Biochemist: The target is a FixG C-terminal immunoglobulin-like domain-containing protein from Nitrososphaerota.

Target sequence: MFGKKGLVFEKLKISNSKIDSDKFSTITLNLKNNEEKFDSITVITKTDDLNNQYLKIDKPSFQLPSLDFPNRNTGDHTITITPYNIPLNKMTFKITVEVFANNKLKSVLRKEFDLNVLKKPENKKT

Starting minibinder: MTALEKFEDFYKKNKKSFNIYQKMIAKMFRKMVKKGAKGGEDALSEKELQEEFEVFLEKMEQYKNQ

Predicted starting complex, target first:
């Protein structure tokens, strides 16, 4: 999906889409405007309702600097996602990143990631 | 009922159950209404506010179980 006119993801990536339950993954984003100004930029990151108790998201909601001039960007910002008390040998989480701006409730950007988490065996074998 | 009246009724009835995302969305809606009351170039008509209230309800349901 293209971003809304004037705002795009200049960078949006997940460091690892498959991790062991004792590791973490990061989402890195950087937003860029064209000619339109964007203020009150808010990023919300969430996981699906059924499994939200099994992930910790360090910044579930945060604000980015305003983009008041043409062709600027927000710089890189990271969100850390850490598995917690994984009950199954393998779980897949859907991570949604939504971006809001200019005090409008219709999101200007949206992206989903799959994060696969494998439960580390609880034995002494290495 | 105006969009503001619908919002305040919804907020009053449901605020105890709002999670952090729902609180953020509600704050954004109030800010939008306040901008409209100032009447500048960001002012929204009542029709536009009704449309934004429907978006608000969609977002509240989308984020309800976080």
């Amino acid at each position: 999906m293209f971003g809304k006119k004037g705002l795009v993801f200049e960078k949006l990536k997940i460091s690892n889409s498959k991790i062991d339950s004792d590791k973490f993954s990061t989402i890195t984003l950087n937003l860029k405007n064209n000619e339109e100004k964007f203020d009150s930029i808010t990023v919300i990151t969430k996981t699906d309702d059924l499994n939200n108790q099994y992930l910790k998201i360090d910044k579930p909601s945060f604000q980015l600097p305003s983009l008041d001039f043409p062709n600027r960007n927000t710089g890189d910002h990271t969100i850390t996602i850490t598995p917690y008390n994984i009950p199954l040998n393998k779980m897949t989480f859907k991570i949604t990143v939504e971006v809001f701006a200019n005090n409008k409730l219709k999101s200007v950007l949206r992206k989903e990631f799959d994060l696969n988490v494998l439960k580390k065996p609880e034995n002494k074998k290495t | 009922m105006t969009a503001l009246e619908k919002f305040e009724d919804f907020y009053k009835k449901n605020k105890k159950s709002f999670n952090i995302y729902q609180k953020m969305i509600a704050k954004m809606f109030r800010k939008m209404v306040k901008k409209g009351a100032k009447g500048g170039e960001d002012a929204l008509s009542e029709k536009e506010l009704q449309e934004e209230f429907e978006v608000f309800l969609e977002k509240m349901e989308q984020y309800k179980n976080q």

Structural biologist: All the structures and outcomes we discuss are computed predictions, not experimental measurements.

Biochemist: Take binder Glu52 to Arg, in helix 3. Which binds more tightly, the mutant or the starting design?

Structural biologist: Neither; they look equivalent in the prediction. Glu52 only grazes target Leu105 and Arg makes no lasting contact, so there seems little to lose. Binder Gln66 gains a hydrogen bond to target Asp49, without evident benefit. The start remains the working design.

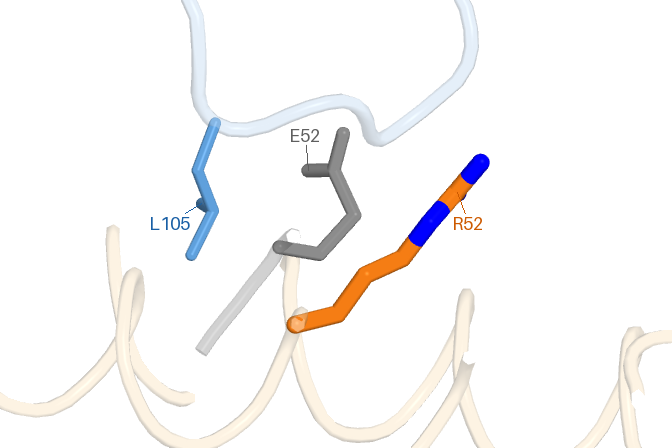
Glu52 to Arg beside target Leu105, with the old side chain gray, the new one orange and target residues blue. In every panel, a dashed line is a polar contact in that particular model; the text counts only contacts that most of the models share.

Biochemist: Are binder Tyr21 to Trp and Tyr63 to Val tolerated together?

Structural biologist: No, predicted affinity falls sharply. Tyr21, in helix 2, lies against target Ile44, Lys46 and Pro60 and hydrogen-bonds to the Thr45 backbone. Tyr63, in helix 3, shares Ile44 and Lys46 and hydrogen-bonds to target Glu98. The mutant cannot be placed reliably. Both replacements remove a hydroxyl and change the shape, so either could be responsible.

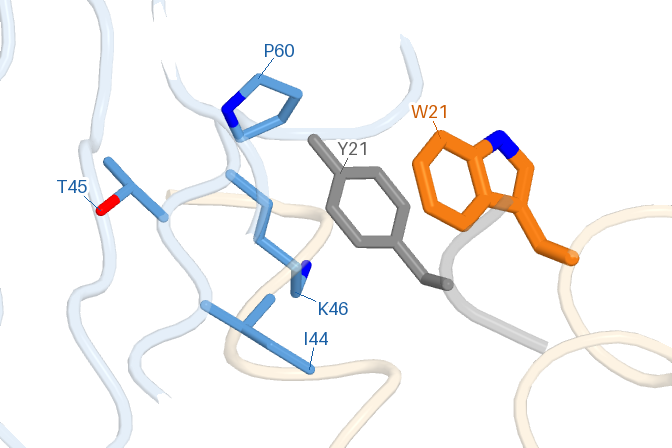
Tyr21 to Trp, overlaid on the earlier design's pose, with target Ile44, Thr45, Lys46 and Pro60.

Biochemist: With binder Glu52 to Asp and Asn65 to Asp, would the complex be more or less stable?

Structural biologist: Much less stable, by prediction, with no dependable binding geometry. Asn65, in the binder's tail, rests against target Asp49, where another negative charge could be repelled. The shortening at position 52 may contribute too.

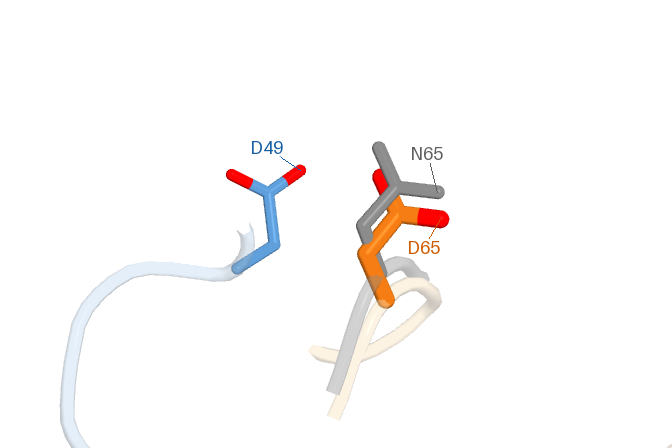
Asn65 to Asp beside target Asp49.

Biochemist: Is binder Lys59 to Phe, with Asn65 to Arg, bad news for binding?

Structural biologist: Yes, modelled binding suffers. Lys59, in helix 3, forms a salt bridge with target Glu98 and leans on Phe100. Phe cannot supply that charge, and Arg65 near target Asp49 apparently doesn't compensate, though the mutant's placement is too uncertain to read contacts from.

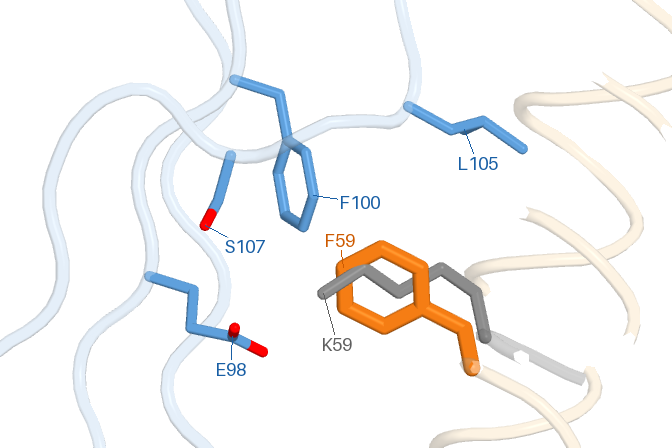
Lys59 to Phe with target Glu98, Phe100, Leu105 and Ser107.

Biochemist: A colleague thinks binder Met28 to Phe with Lys59 to Ile binds more poorly than the working design. Is that true?

Structural biologist: The prediction agrees, by a wide margin, and offers no trustworthy pose. Met28, in helix 2, nestles against target Phe100 and Leu105, where a rigid ring might fit less well. But Ile59 also gives up the charge that pairs with target Glu98, so the causes are entangled.

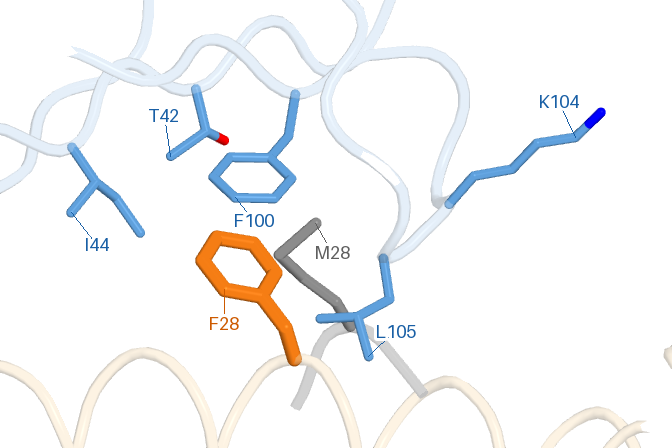
Met28 to Phe with target Thr42, Ile44, Phe100 and Leu105.

Biochemist: Compare binder Glu52 to Tyr plus Tyr63 to Leu with the working design. Which binds more tightly?

Structural biologist: The working design is predicted to, by far. The mutant finds no convincing position. Leu lacks the ring that meets target Ile44 and Lys46 and the hydroxyl that reaches Glu98. As with Val, I suspect the loss of Tyr63, though neither replacement is tested alone.

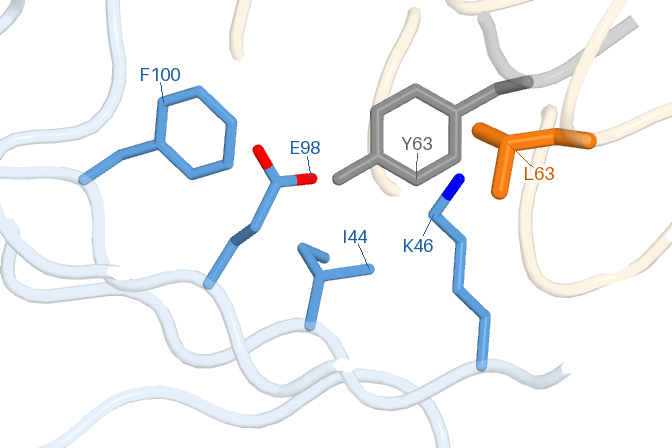
Tyr63 to Leu with target Ile44, Lys46, Glu98 and Phe100.

Biochemist: Is binder Ile20 to Val tolerated without loss of affinity?

Structural biologist: Yes, and predicted affinity even improves. At this helix 2 position, Ile only brushes target Pro60, whereas Val sits against it. Dropping one carbon may let the helix settle closer. Binder Gln66 also hydrogen-bonds to target Asp49, but that appeared with Arg52 without helping. This mutant becomes the working design.

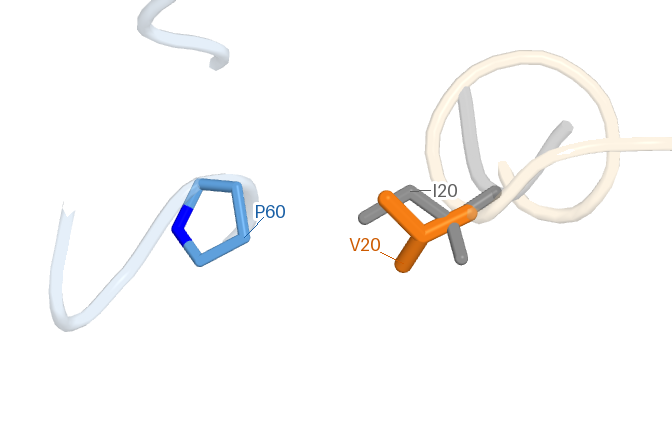
Ile20 to Val beside target Pro60.

Biochemist: What would binder Val20 to Leu and Met32 to Lys do to the stability of the complex?

Structural biologist: Lower it, according to the model, which cannot settle on a pose. Leu puts bulk back beside target Pro60, consistent with a preference for a compact side chain there. However, Met32, in helix 2 at the fringe of target Asn103, gains a charge at the same time.

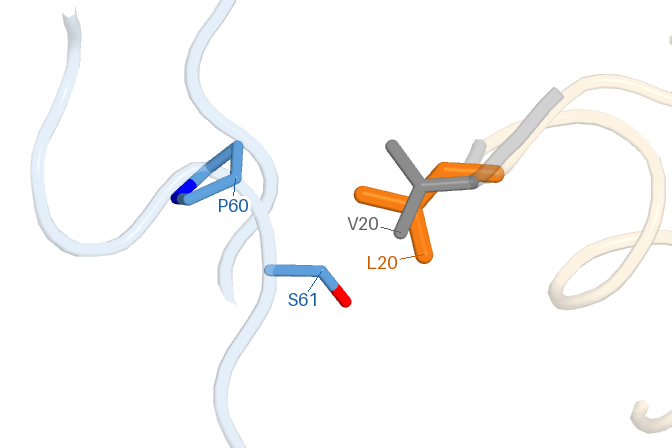
Val20 to Leu with target Pro60 and Ser61.

Biochemist: Do binder Lys31 to Leu and Lys59 to Tyr spell trouble?

Structural biologist: Yes, predicted binding weakens. Lys31, in helix 2, touches target Asn103, while Leu doesn't. Tyr59 trades the salt bridge with target Glu98 for contact with Phe100 and Leu105 and hydrogen bonds to Ser107 and the Leu105 backbone. The binder also moves: Val20 leaves target Pro60, and Tyr21 gives up target Ile44 and its Thr45 hydrogen bond for Thr47 and Leu50. The new contacts apparently don't repay the losses.

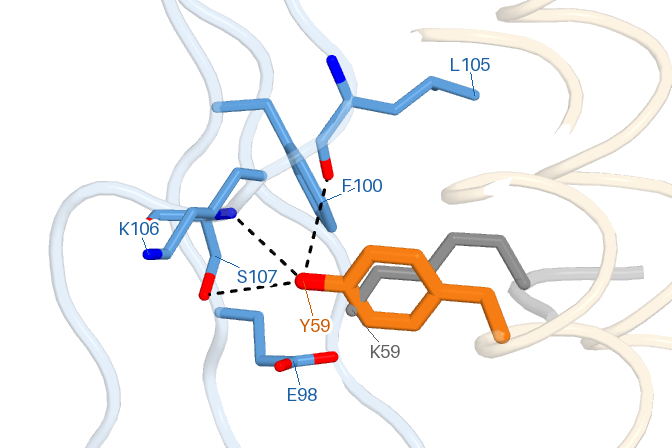
Lys59 to Tyr with target Glu98, Phe100, Leu105 and Ser107.

Biochemist: My colleague expects weaker binding from binder Tyr21 to Met with Met32 to Thr. Your opinion?

Structural biologist: Far weaker, in the prediction, with no reliable placement. Met can offer neither Tyr21's flat ring against target Ile44, Lys46 and Pro60 nor its hydroxyl for the Thr45 backbone. Met32 hardly reaches target Asn103, making position 21 the likelier cause.

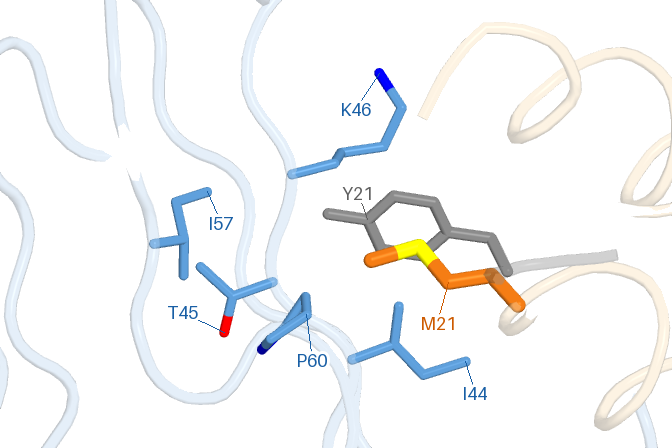
Tyr21 to Met with target Ile44, Thr45, Lys46 and Pro60.

Biochemist: Which binds more tightly, the working design or a mutant with binder Leu4 to Lys and Lys59 to Arg?

Structural biologist: The mutant is predicted to, and both replacements join the working design. Arg59 keeps the salt bridge with target Glu98, lies against Phe100 and hydrogen-bonds to the Leu105 backbone. Binder Ile25 now meets Leu105 too. Position 4, in helix 1, stays clear of the target, so Arg's longer reach and extra donors are a plausible explanation, though it isn't tested alone.

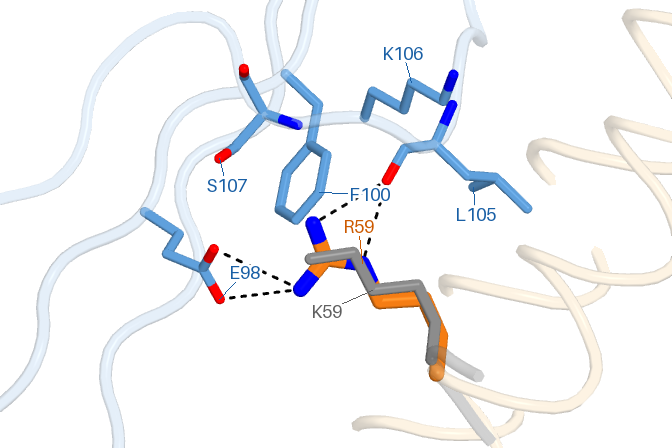
Lys59 to Arg with target Glu98, Phe100 and Leu105.

Biochemist: Does the binder tolerate Met24 to Phe and Lys27 to Gln, both in helix 2?

Structural biologist: No, computed affinity is lost. Met24 spans target Thr42, Ser61 and Gln63; Phe keeps Ser61 but turns to Ile44 and Pro60. Gln27 loses Lys27's faint touch on target Gln63. Despite new contacts elsewhere, binder Val20 loses Pro60, and Tyr21 loses Ile44 and its hydrogen bond to target Thr45. The ring may be crowding out its neighbours.

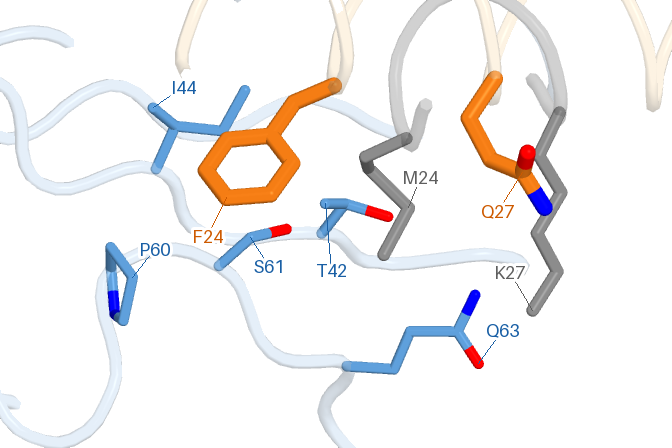
Met24 to Phe and Lys27 to Gln with target Thr42, Ile44, Pro60, Ser61 and Gln63.

Biochemist: If Tyr21 to Leu and Phe56 to Tyr went into the binder, would the complex be more or less stable?

Structural biologist: The model makes it far less stable and leaves the pose unresolved. Leu21, like Trp and Met, lacks the hydroxyl suited to the target's Thr45 backbone. Meanwhile, Phe56 in helix 3 touches target Leu105, a greasy neighbour for an added hydroxyl. Either replacement could hurt.

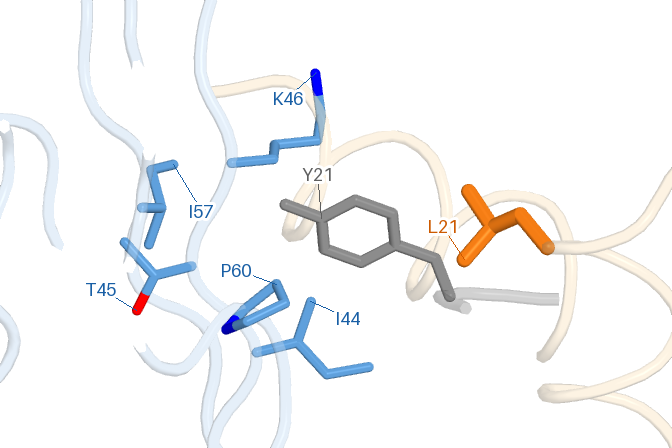
Tyr21 to Leu, overlaid on the earlier design's pose, with target Ile44, Thr45, Lys46 and Pro60.

Biochemist: Is binder Met32 to Ala with Gln50 to Asp bad news?

Structural biologist: No, good news: predicted binding rises, and both are carried forward. Ala32 only skims target Asn103, as Met did, and position 50, in helix 3, has no lasting contact either way. Binder Glu52 gains a hydrogen bond to the target's Leu105 backbone, but the contacts don't show how either replacement brings that about.

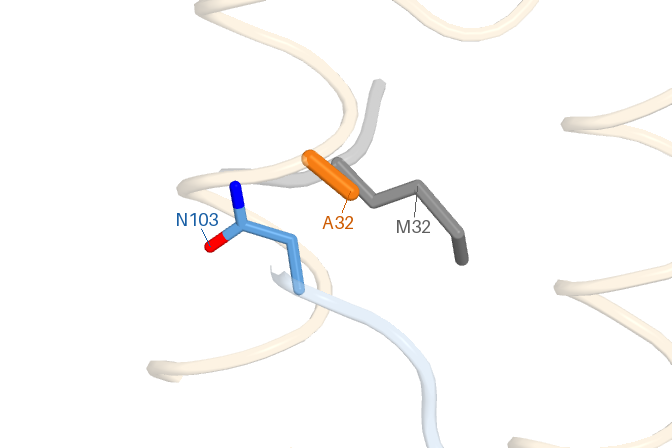
Met32 to Ala beside target Asn103.

Biochemist: My colleague thinks binder Glu52 to Asp, alone, binds more poorly than the working design. Do you agree?

Structural biologist: Yes, that is the prediction. Glu52 now lies along target Lys104 and Leu105 and hydrogen-bonds to the Leu105 backbone, while Asp scarcely reaches Leu105. The charge is the same, so length seems to matter. Arg was neutral here earlier, but Glu52 had no such contacts to lose then.

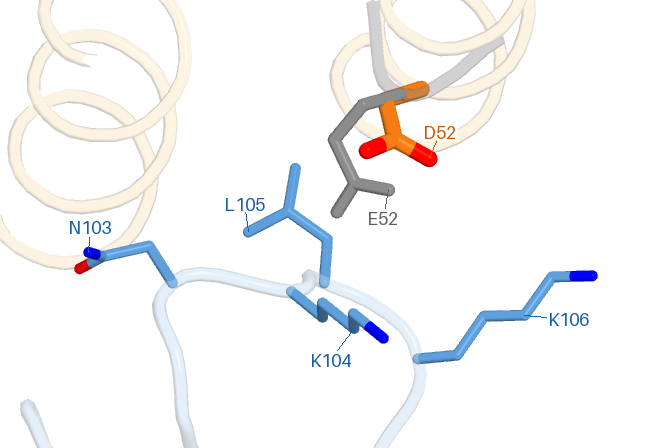
Glu52 to Asp with target Lys104 and Leu105.

Biochemist: Set binder Met24 to Leu plus Asn65 to Ser against the working design. Which holds on more tightly?

Structural biologist: The working design, by a large predicted margin. Leu24 keeps target Ser61 but loses Thr42. Ser65 gives up Asn65's backbone hydrogen bond to target Asn52 and most of its contact with Asp49. Binder Val20, Arg59 and Tyr63 also part from target Pro60, Phe100 and Ile44, respectively. These shorter side chains seem to loosen the whole interface, though I can't divide the blame.

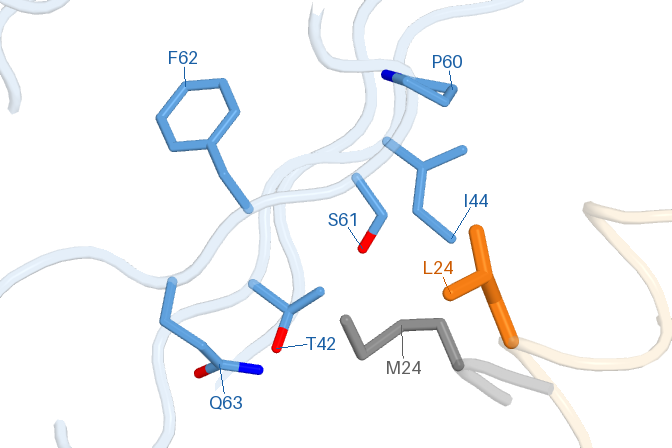
Met24 to Leu with target Thr42, Ser61 and Gln63.

Biochemist: Are binder Glu41 to Lys and Gln62 to Met tolerated?

Structural biologist: Yes, modelled affinity even improves, so both enter the working design. Position 41, in a loop, stays off the target. In helix 3, Gln62 lightly touches target Lys46 and Glu98, and Met just as lightly touches Lys46 and Asp49. Binder Lys27 gains a hydrogen bond to target Gln63, while binder Tyr63 loses its bond to Glu98. That exchange doesn't clearly explain the gain.

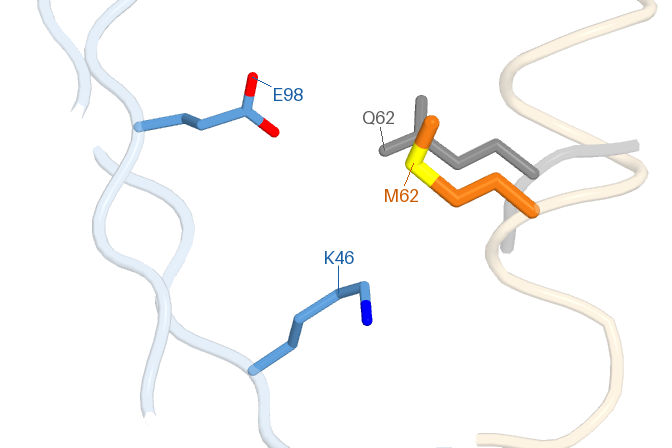
Gln62 to Met with target Lys46 and Glu98.

Biochemist: Would binder Lys31 to Pro and Lys35 to Tyr, in helix 2, make the complex more or less stable?

Structural biologist: Far less stable, as modelled. Pro31 still meets target Asn103, but proline lacks the backbone NH a helix relies on. Tyr35 forfeits Lys35's salt bridge with target Asp39 and only grazes Asn103. Either could explain the drop, which comes even though binder Tyr63 regains its hydrogen bond to target Glu98.

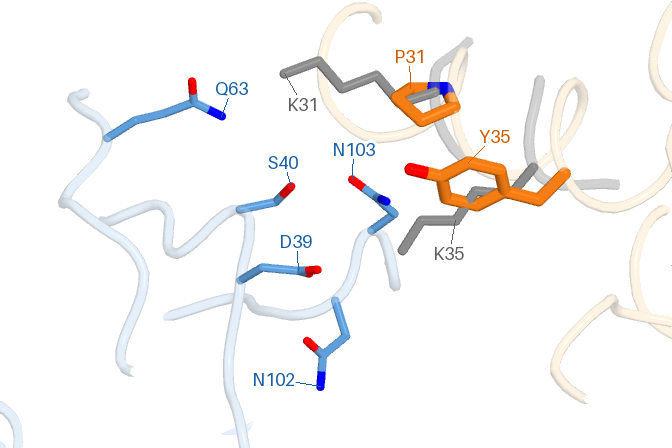
Lys31 to Pro and Lys35 to Tyr with target Asp39 and Asn103.

Biochemist: Which design is best overall?

Structural biologist: The one carrying Leu4 to Lys, Ile20 to Val, Met32 to Ala, Glu41 to Lys, Gln50 to Asp, Lys59 to Arg and Gln62 to Met. It is predicted to bind far better than the start, with a confidently modelled interface.

Final sequence: MTAKEKFEDFYKKNKKSFNVYQKMIAKMFRKAVKKGAKGGKDALSEKELDEEFEVFLERMEMYKNQ

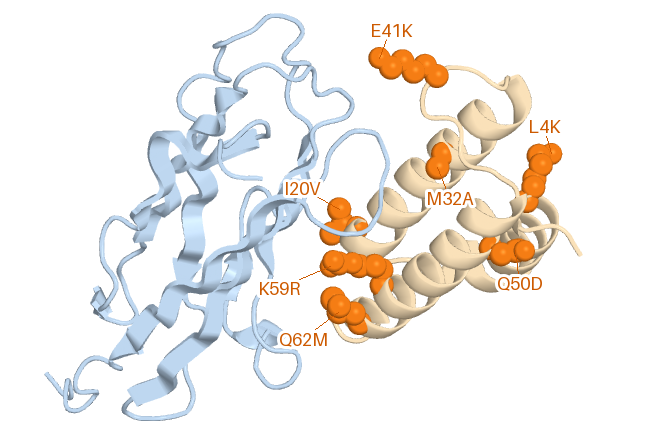
The whole final complex, with the target pale blue, the binder pale orange and side chains that differ from the start as orange spheres.

Biochemist: So what does this target want from a binder?

Structural biologist: The predictions favor two helices bringing complementary side chains to its strands and the loop around Leu105. On one side, they favor a compact binder Val20 against target Pro60, and Tyr21 covering target Ile44 and Lys46 while hydrogen-bonding to the Thr45 backbone. Binder Tyr63 shares that patch, and flexible Met24 spans target Thr42, Ser61 and Gln63. On the other side, hydrophobic binder Ile25, Met28, Phe29, Val55 and Phe56 surround target Leu105, with Glu52 long enough to reach its backbone.

Around these, they favor positive charges, binder Arg59 for target Glu98 and binder Lys35 for target Asp39. Binder Lys27 and Lys31 meet target Gln63 and Asn103, and neutral, polar Asn65 and Gln66 meet target Asp49.

They disfavor shortening binder Glu52, replacing either tyrosine, removing the charge at 59 or 35, adding bulk at 20, putting Phe or Leu at 24, an acid at 65 or a proline in helix 2. Most of those warnings come from paired replacements, so the predicted preferences for Val over Ile at 20 and Glu over Asp at 52 are the most directly supported.